Engineer: The site on this DUF4145 domain-containing protein, from an unclassified Streptomyces, mixes greasy side chains with charged ones. How does a minibinder cover the first kind without stranding the second away from water?

The target is: MTSSAYTCRTLHVLAETADYPWLAGVRFADVLRVIVAWDRLTQCVPDDQPPVEYLHRHTSGLTPQRLHHLRCTRNACAHPHMGPRSQKDLDRALATARRALGQLPPGSGG

The starting binder is: VLERFDGGDPDAVRRAYQFVIEEVVLASRRKGPPLRHLVRRLRSYARRHGLSEASPPMRFFFRAIEKLARLEQ

Folding the sequences together gives this model.
């Protein structure tokens, strides 16, 4: 684990100094990954289609509730004053995104 | 002690954090800049704002962005 201990200590200090206490409870790289994962999914969605409804129609094994959770988690990641509630939210969001991305062709919607 | 740590002014670190999030959001848009450009953009931001790339919080941000760029190539 190359810089892991250093990274963990830095993240805790940033959480305290950046007024974002939720940072101490999550992996920052996963925060960024949720934002990017949603981007990949929305790139598969035509510009005139609502993303959650489109993704629900074009995937299987995912409910609208799970897709809404992913979108809400991404919005929380993108708005630092909100932040995700926990690492469990990030893990669930990433799992949802991975399942959806695995069912969609690369670059579709473009 | 929480107001300042080895990485410099806490307000500058907070603003750099917000910049990173905003840049990732922009890169997530359909016509946004590629993820591989985030490192260059953060480096440019650091230079404009007098932030050392070698400071612990900046190294932390750069490492996270580099992981993103590599995973999405």
């Amino acid at each position: 684990m190359t810089s892991s201990a250093y990274t963990c200590r830095t993240l805790h200090v940033l959480a305290e100094t950046a007024d974002y206490p939720w940072l101490a409870g999550v992996r920052f790289a996963d925060v960024l990954r949720v934002i990017v994962a949603w981007d990949r999914l929305t790139q598969c969605v035509p510009d005139d289609q609502p993303p959650v409804e489109y993704l629900h129609r074009h995937t299987s094994g995912l409910t609208p509730q799970r897709l809404h959770h992913l979108r809400c988690t991404r919005n929380a990641c993108a708005h630092p004053h909100m932040g995700p509630r926990s690492q469990k939210d990030l893990d669930r969001a990433l799992a949802t995104a991975r399942r959806a991305l695995g069912q969609l062709p690369p670059g579709s919607g473009g | 002690v929480l107001e300042r740590f080895d990485g410099g002014d806490p307000d500058a670190v907070r603003r750099a954090y917000q910049f990173v999030i905003e840049e990732v959001v922009l890169a997530s848009r359909r016509k946004g800049p590629p993820l591989r450009h985030l490192v260059r953009r953060l480096r440019s931001y650091a230079r404009r704002h007098g932030l050392s790339e070698a400071s612990p919080p900046m190294r932390f941000f750069f490492r996270a962005i580099e992981k993103l760029a590599r995973l999405e190539q």

Analyst: Every structure here is a prediction, and every verdict on binding is computed rather than measured.

Engineer: The first step puts tyrosine in place of the binder's Phe61, which lies in helix 3 against target Leu14 and Phe28. What happens?

Analyst: It is predicted to be harmless, with binding about level, so the starting design stays. The binder shifts, and Tyr61 keeps target Phe28 but leaves Leu14. Either ring seems to serve in this setting.

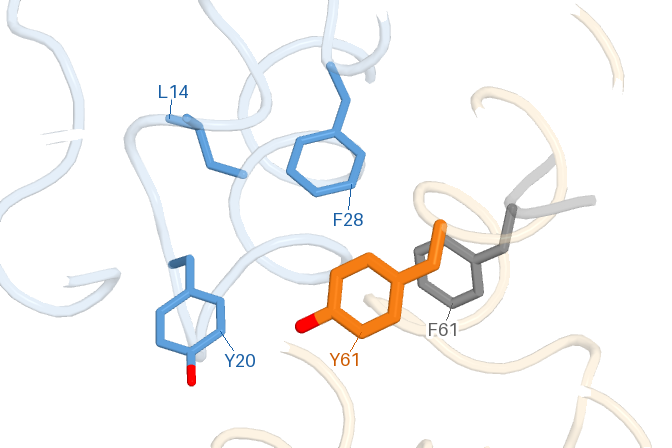
Tyrosine in place of Phe61 near target Leu14, Tyr20 and Phe28, with the old side chain gray, the new one orange and target residues blue. Here and below, any dashes link polar atoms that lie close in one sampled model; some don't hold up in repeat predictions, and the text doesn't count them.

Engineer: What about lysine in place of Leu2, serine in place of Ala27 and lysine in place of Leu68? Only Leu68, in helix 3, has steady contacts: target Leu32, Arg33 and Val36.

Analyst: Computed binding goes down, and no reliable pose emerges. Lysine may suit that greasy, arginine-flanked patch poorly, though the three replacements can't be separated.

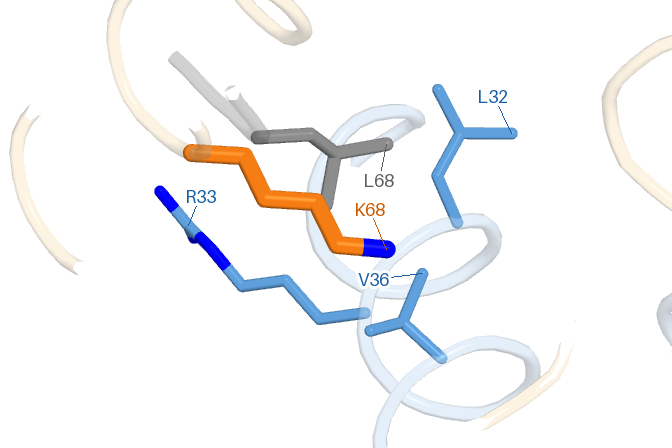
Lysine in place of Leu68, laid onto the earlier pose, with target Leu32, Arg33 and Val36.

Engineer: Helix 1 gets serine in place of Arg14 and phenylalanine in place of Val25. The arginine rests on target Ala18 and Tyr20; the valine grazes Ile35, Arg74 and Ala78.

Analyst: The pair is predicted to be very harmful. The binder has no dependable placement, so lost packing and crowding by the ring are only guesses.

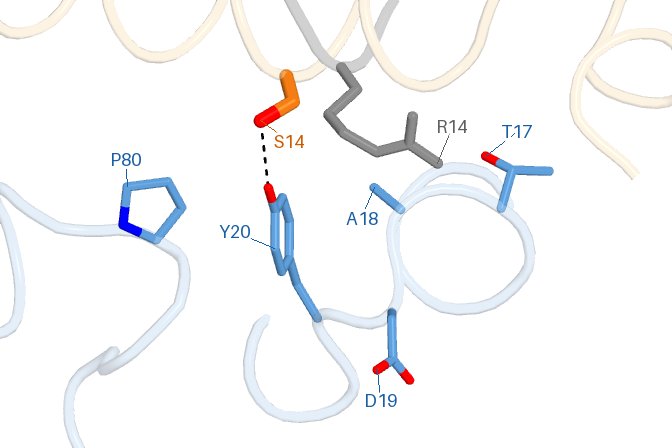
Serine in place of Arg14, with target Ala18, Asp19 and Tyr20.

Engineer: And glutamine in place of Glu22, with tyrosine in place of Phe60? Glu22, in helix 1, has no steady partner, while Phe60, in helix 3, touches target Thr7, Thr10, Leu11, Leu14 and Phe28.

Analyst: Computed binding goes up sharply, making this the best design so far. Tyr60 keeps target Thr7, Leu11 and Phe28 and adds a hydrogen bond to the Phe28 backbone. That bond plausibly anchors the ring, although Gln22, still without a partner, removes a negative charge and may contribute.

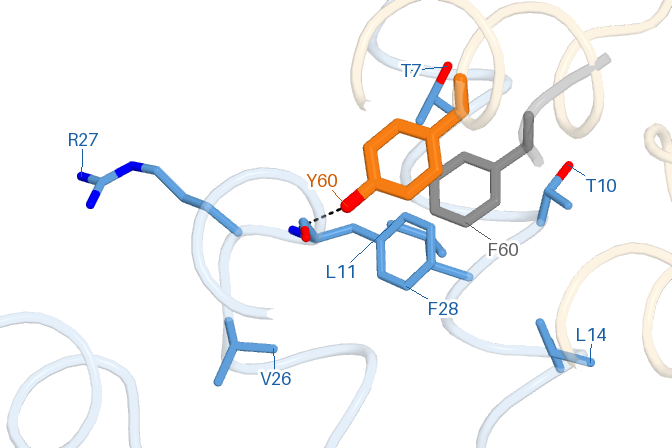
Tyrosine in place of Phe60, with target Thr7, Leu11 and Phe28.

Engineer: Building on that, helix 3 takes tyrosine in place of Phe61 and glutamate in place of Lys67. The old residues touch target Phe28 and Ala29, respectively.

Analyst: Together they are predicted to be very harmful, and neither is kept. Both contacts survive and Glu67 forms a salt bridge with target Arg33, but binder Tyr60 loses its packing and hydrogen bond with Phe28. That loss may outweigh the new charge pair.

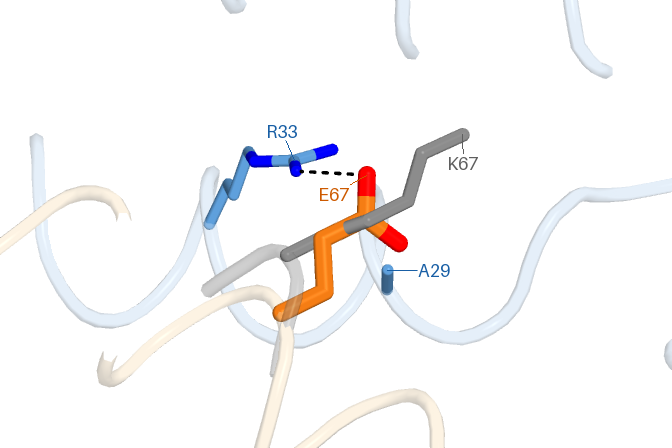
Glutamate in place of Lys67, with target Ala29 and Arg33.

Engineer: What does lysine in place of Pro57 do? That proline sits early in helix 3, against target Thr10.

Analyst: It sends computed binding far down. Lys57 meets target Thr17 in a shifted pose, and binder Gln18 loses its hydrogen bond to target Tyr20. Proline's rigidity may help position the helix.

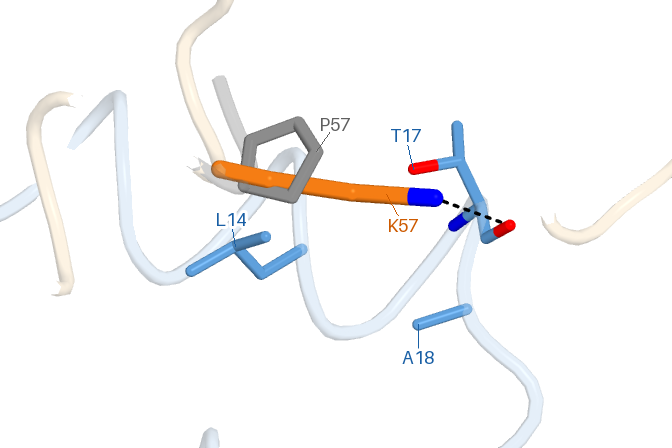
Lysine in place of Pro57, the old binder laid onto the new pose, with target Leu14, Thr17 and Ala18.

Engineer: Take arginine in place of Pro10, phenylalanine in place of Tyr60 and arginine in place of Leu68. Pro10, in helix 1, brushes target Thr17, Tyr60 bonds to the target backbone, and Leu68 covers target Leu32, Arg33 and Val36.

Analyst: Computed binding goes down steeply. The binder moves, Arg10 finds no steady partner, and Phe60 lies on target Leu23 without the hydrogen bond. Arg68 ends up near target Arg33 and Arg40, so repulsion is probably part of the cost.

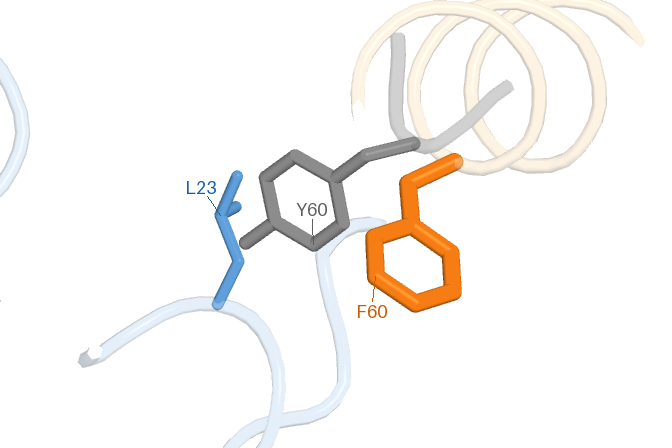
Phenylalanine in place of Tyr60, the old binder laid onto the new pose, with target Leu23.

Engineer: How about asparagine in place of Ala64 and valine in place of Leu71, both in helix 3? The alanine nestles against target Phe28 and Ala29; the leucine just reaches Arg33.

Analyst: This step is predicted to be strongly harmful. Asn64 keeps both neighbours and hydrogen-bonds to the backbone of target Ala29, while Val71 has no lasting contact. Taking an amide out of water may cost more than one bond repays, and both new residues favor helices less.

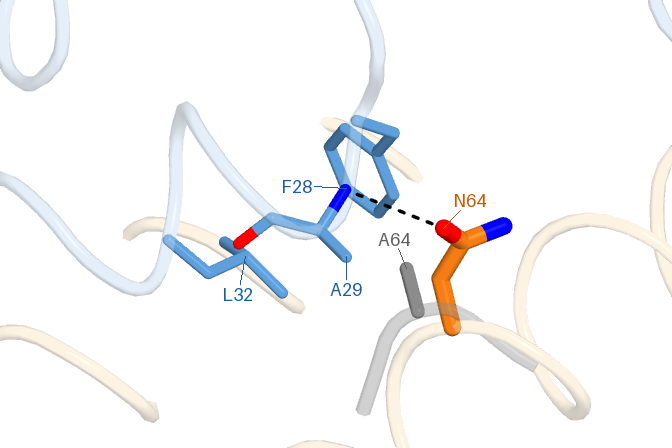
Asparagine in place of Ala64, with target Phe28, Ala29 and Leu32.

Engineer: Next is arginine in place of Asp6, a loop residue on target Tyr6, with glutamate in place of Ser28. That helix 1 serine touches target Asp39 and has a backbone hydrogen bond to Gln43.

Analyst: Computed binding goes down. Arg6 has no steady contact, while Glu28 meets target Val36 and pairs with Arg40. The pose shifts and binder Arg14 and Gln18 both let go of target Tyr20, perhaps a poor exchange for a salt bridge.

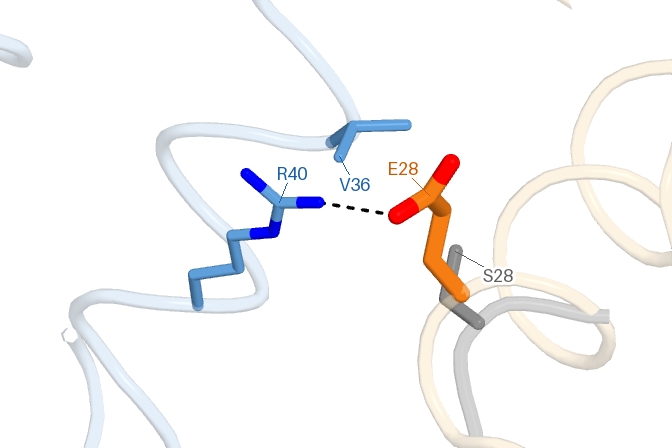
Glutamate in place of Ser28, the old binder laid onto the new pose, with target Val36 and Arg40.

Engineer: And leucine in place of Asp6 with lysine in place of Pro57, where the old partners are target Tyr6 and Thr10?

Analyst: That is predicted to be harmful. Leu6 holds nothing steadily, and Lys57 reaches target Ala15 and bonds to the Ala18 backbone. Binder Tyr17 slips off target Tyr20 and Leu23. Both designs with Lys57 shift, which suggests that the proline helps maintain the fit.

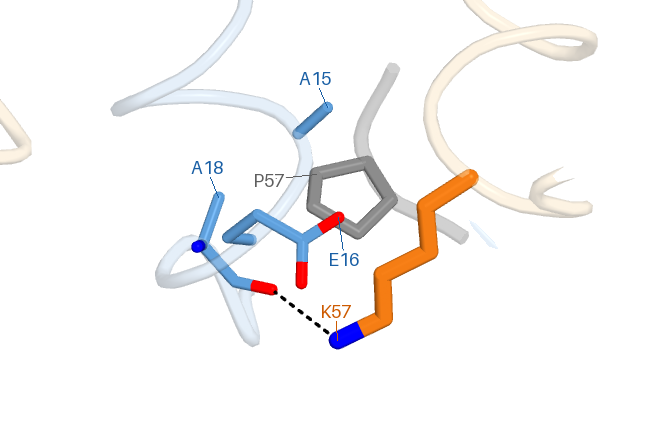
Lysine in place of Pro57, the old binder laid onto the new pose, with target Ala15, Glu16 and Ala18.

Engineer: What of threonine in place of Ile65, a helix 3 residue that only skims target Leu32?

Analyst: Computed binding goes down a long way. Thr65 skims the same residue, so its own contacts don't explain this. The pose shifts and binder Gln18 loses its bond to target Tyr20; possibly isoleucine supports the binder's fold.

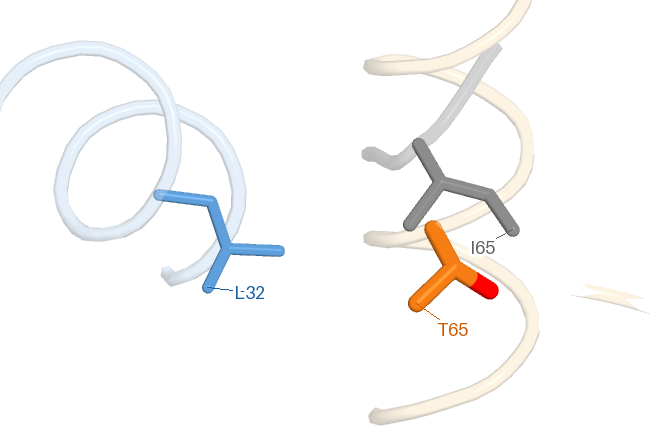
Threonine in place of Ile65, with target Leu32.

Engineer: Consider phenylalanine in place of both Ile21 and Leu35. Ile21, in helix 1, contacts target Phe28 and Ala78, and Leu35, in helix 2, contacts target Val36.

Analyst: The combination is predicted to be very harmful. Phe21 spreads over target Trp22, Phe28, Val31, Ile35 and Cys77, and Phe35 over Leu32, Arg33 and Val36. But the binder shifts, and its Tyr60 loses target Phe28. The extra bulk may pry that anchor loose.

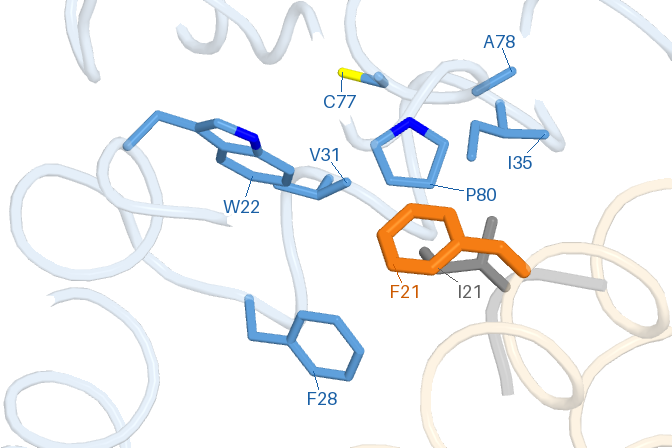
Phenylalanine in place of Ile21, with target Trp22, Phe28, Val31, Ile35 and Cys77.

Engineer: Then comes tyrosine in place of Ile21, glutamine in place of Pro57 and tryptophan in place of Ala64. On the target, the isoleucine touches Phe28 and Ala78, the proline Thr10, and the alanine Phe28 and Ala29.

Analyst: Computed binding goes down heavily, with no trustworthy pose to inspect. Two large rings may be too much for the space around target Phe28.

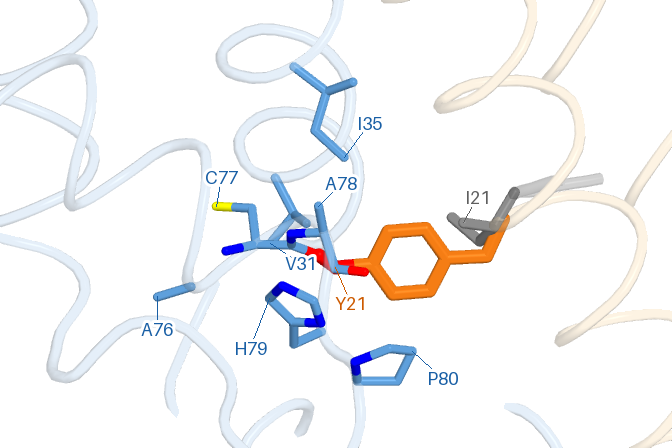
Tyrosine in place of Ile21, with target Val31, Ile35, Cys77 and Ala78.

Engineer: What about glutamate in place of Arg14, valine in place of Ile21 and glutamate in place of Lys67? Arg14 bonds to the backbone of target Thr17 and lies on Ala18 and Tyr20. Ile21 meets target Phe28 and Ala78, and Lys67 meets Ala29.

Analyst: The trio is predicted to be helpful and is carried into the best design so far. The binder sits differently: Glu14 touches target Pro80 and hydrogen-bonds to His81, Val21 rests on target Ile35, and Glu67 forms salt bridges with target Arg27 and Arg33. Better charge matching and less bulk may permit this arrangement. Glu67 also appears in an earlier losing pair, so it can't simply take the credit.

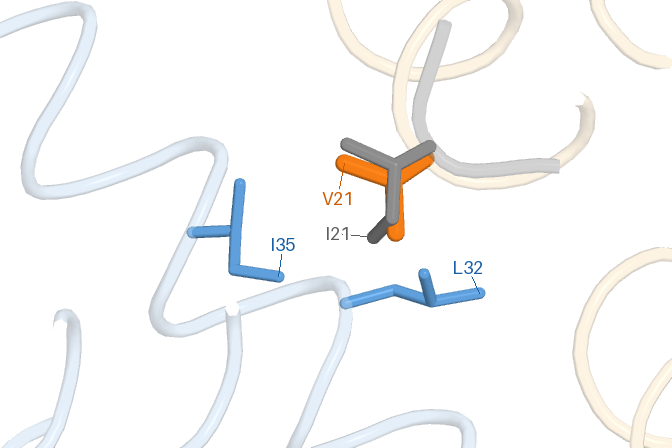
Valine in place of Ile21, the old binder laid onto the new pose, with target Leu32 and Ile35.

Engineer: From there, take glutamate in place of Arg29, serine in place of Leu68 and proline in place of Leu71. Arg29, in helix 1, pairs with target Asp39. Leu68 covers target Ala29, Leu32 and Arg33, and Leu71 grazes that arginine.

Analyst: Computed binding goes down sharply. In a shifted pose, Glu29 pairs with target Arg74 but sits near the negative Asp39. Ser68 loses target Arg33, and Pro71 has no steady contact. Repulsion, thinner packing and a disturbed helix could all contribute.

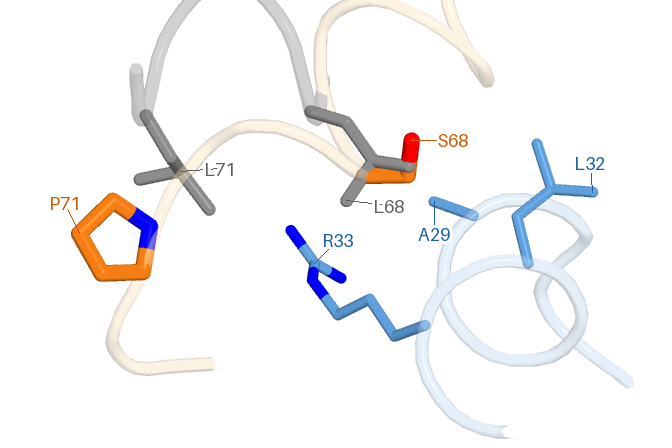
Serine in place of Leu68 and proline in place of Leu71, with target Ala29, Leu32 and Arg33.

Engineer: And leucine alone in place of Ser28, which now lies against target Val36?

Analyst: That replacement is predicted to be very harmful, and the binder finds no convincing position. Glutamate here also belongs to a losing design, so the spot may need something small.

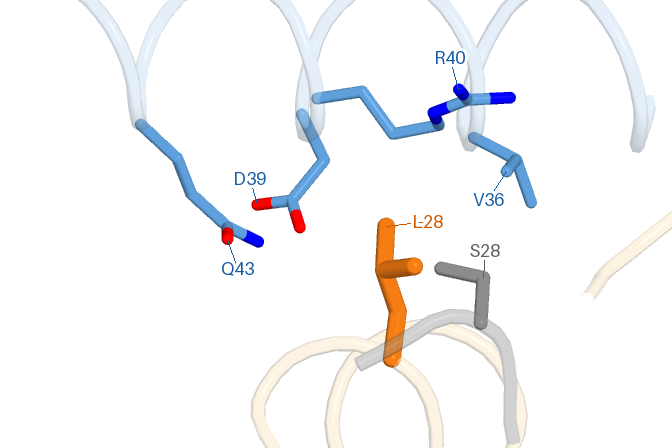
Leucine in place of Ser28, with target Val36, Asp39, Arg40 and Gln43.

Engineer: How does tyrosine in place of Phe61 fare in this design, where the old ring touches target Phe28?

Analyst: Computed binding goes up, and this becomes the best design so far. Tyr61 still touches Phe28, but a shift brings binder Val13 onto target Asp19 and binder Tyr17 onto target Tyr20. The benefit looks indirect and dependent on context, since the same replacement is neutral in the starting design and part of a losing pair later.

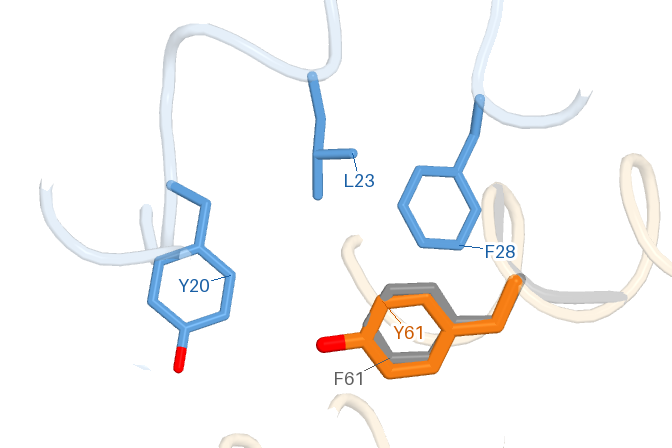
Tyrosine in place of Phe61, the old binder laid onto the new pose, with target Tyr20, Leu23 and Phe28.

Engineer: Now histidine in place of Leu2, a loop residue without steady contacts, and threonine in place of Tyr17. That helix 1 tyrosine touches target Tyr20, Trp22, Phe28 and Pro80 and bonds to the Cys77 backbone.

Analyst: These are predicted to be severely harmful. His2 stays unengaged, the pose shifts, and Thr17 keeps only target Pro80. The likeliest cause is that threonine is too short to fill the aromatic pocket or reach that backbone.

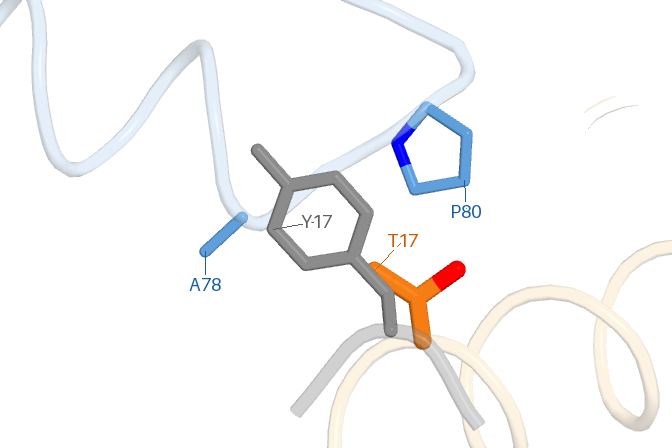
Threonine in place of Tyr17, the old binder laid onto the new pose, with target Ala78 and Pro80.

Engineer: What about alanine in place of Arg4, and leucine in place of both Val21 and Pro57? Arg4, in a loop, has no steady partner, Val21 rests on target Ile35, and Pro57 brushes target Asp19 and Leu23.

Analyst: Computed binding goes far down. Leu21 adds target Ala78, Leu57 only grazes Leu23, and Ala4 remains free. As the binder shifts, its Val13 and Tyr17 lose the contacts just gained. Extra bulk at position 21 or the missing proline may be responsible.

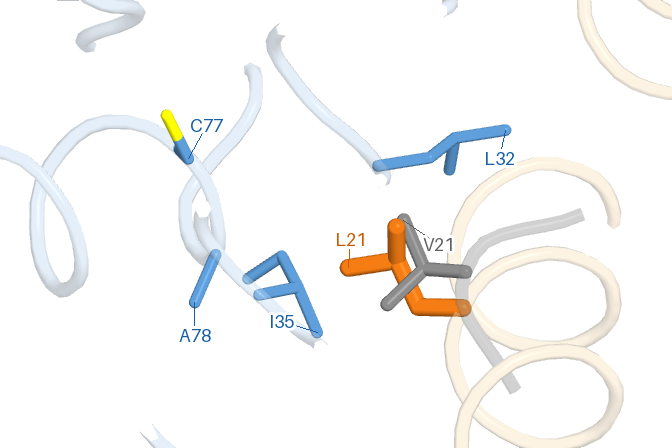
Leucine in place of Val21, with target Leu32, Ile35, Cys77 and Ala78.

Engineer: Which design is best overall?

Analyst: The one carrying Glu14, Val21, Gln22, Tyr60, Tyr61 and Glu67. Its interface is confidently modelled, and its predicted binding is far better than at the start.

Its sequence is: VLERFDGGDPDAVERAYQFVVQEVVLASRRKGPPLRHLVRRLRSYARRHGLSEASPPMRYYFRAIEELARLEQ

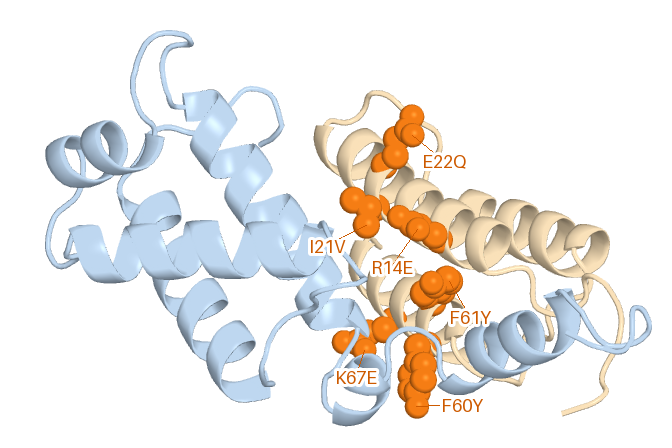
The final complex, with the target pale blue, the binder pale orange and side chains that differ from the start as orange spheres.

Engineer: So what does this target want from a binder?

Analyst: The predictions favor two helices with aromatic and compact greasy side chains in the middle and matching charges at the edges. On binder helix 1, Tyr17 fills the pocket of target Tyr20, Trp22, Phe28 and Pro80 and bonds to the Cys77 backbone. Binder Val13 covers target Asp19 and Tyr20, while valines at 20, 21 and 24 cover target Leu32 and Ile35.

On binder helix 3, Tyr60 ends up on target Leu23 and Ala24, without its earlier hydrogen bond. Tyr61 and the small Ala64 meet target Phe28, and Leu68 covers target Ala29, Leu32 and Arg33. At the rim, binder Arg29 pairs with target Asp39, and binder Glu67 with target Arg27 and Arg33.

In the binder, single replacements argue for keeping Ser28, Pro57 and Ile65. Combined ones suggest, less firmly, avoiding large side chains at 21 and 64, a short one at 17, polar or positive ones at 68, and a negative one at 29. Added contacts often come with lower predicted binding when they displace existing ones, so each replacement needs judging in the design that carries it.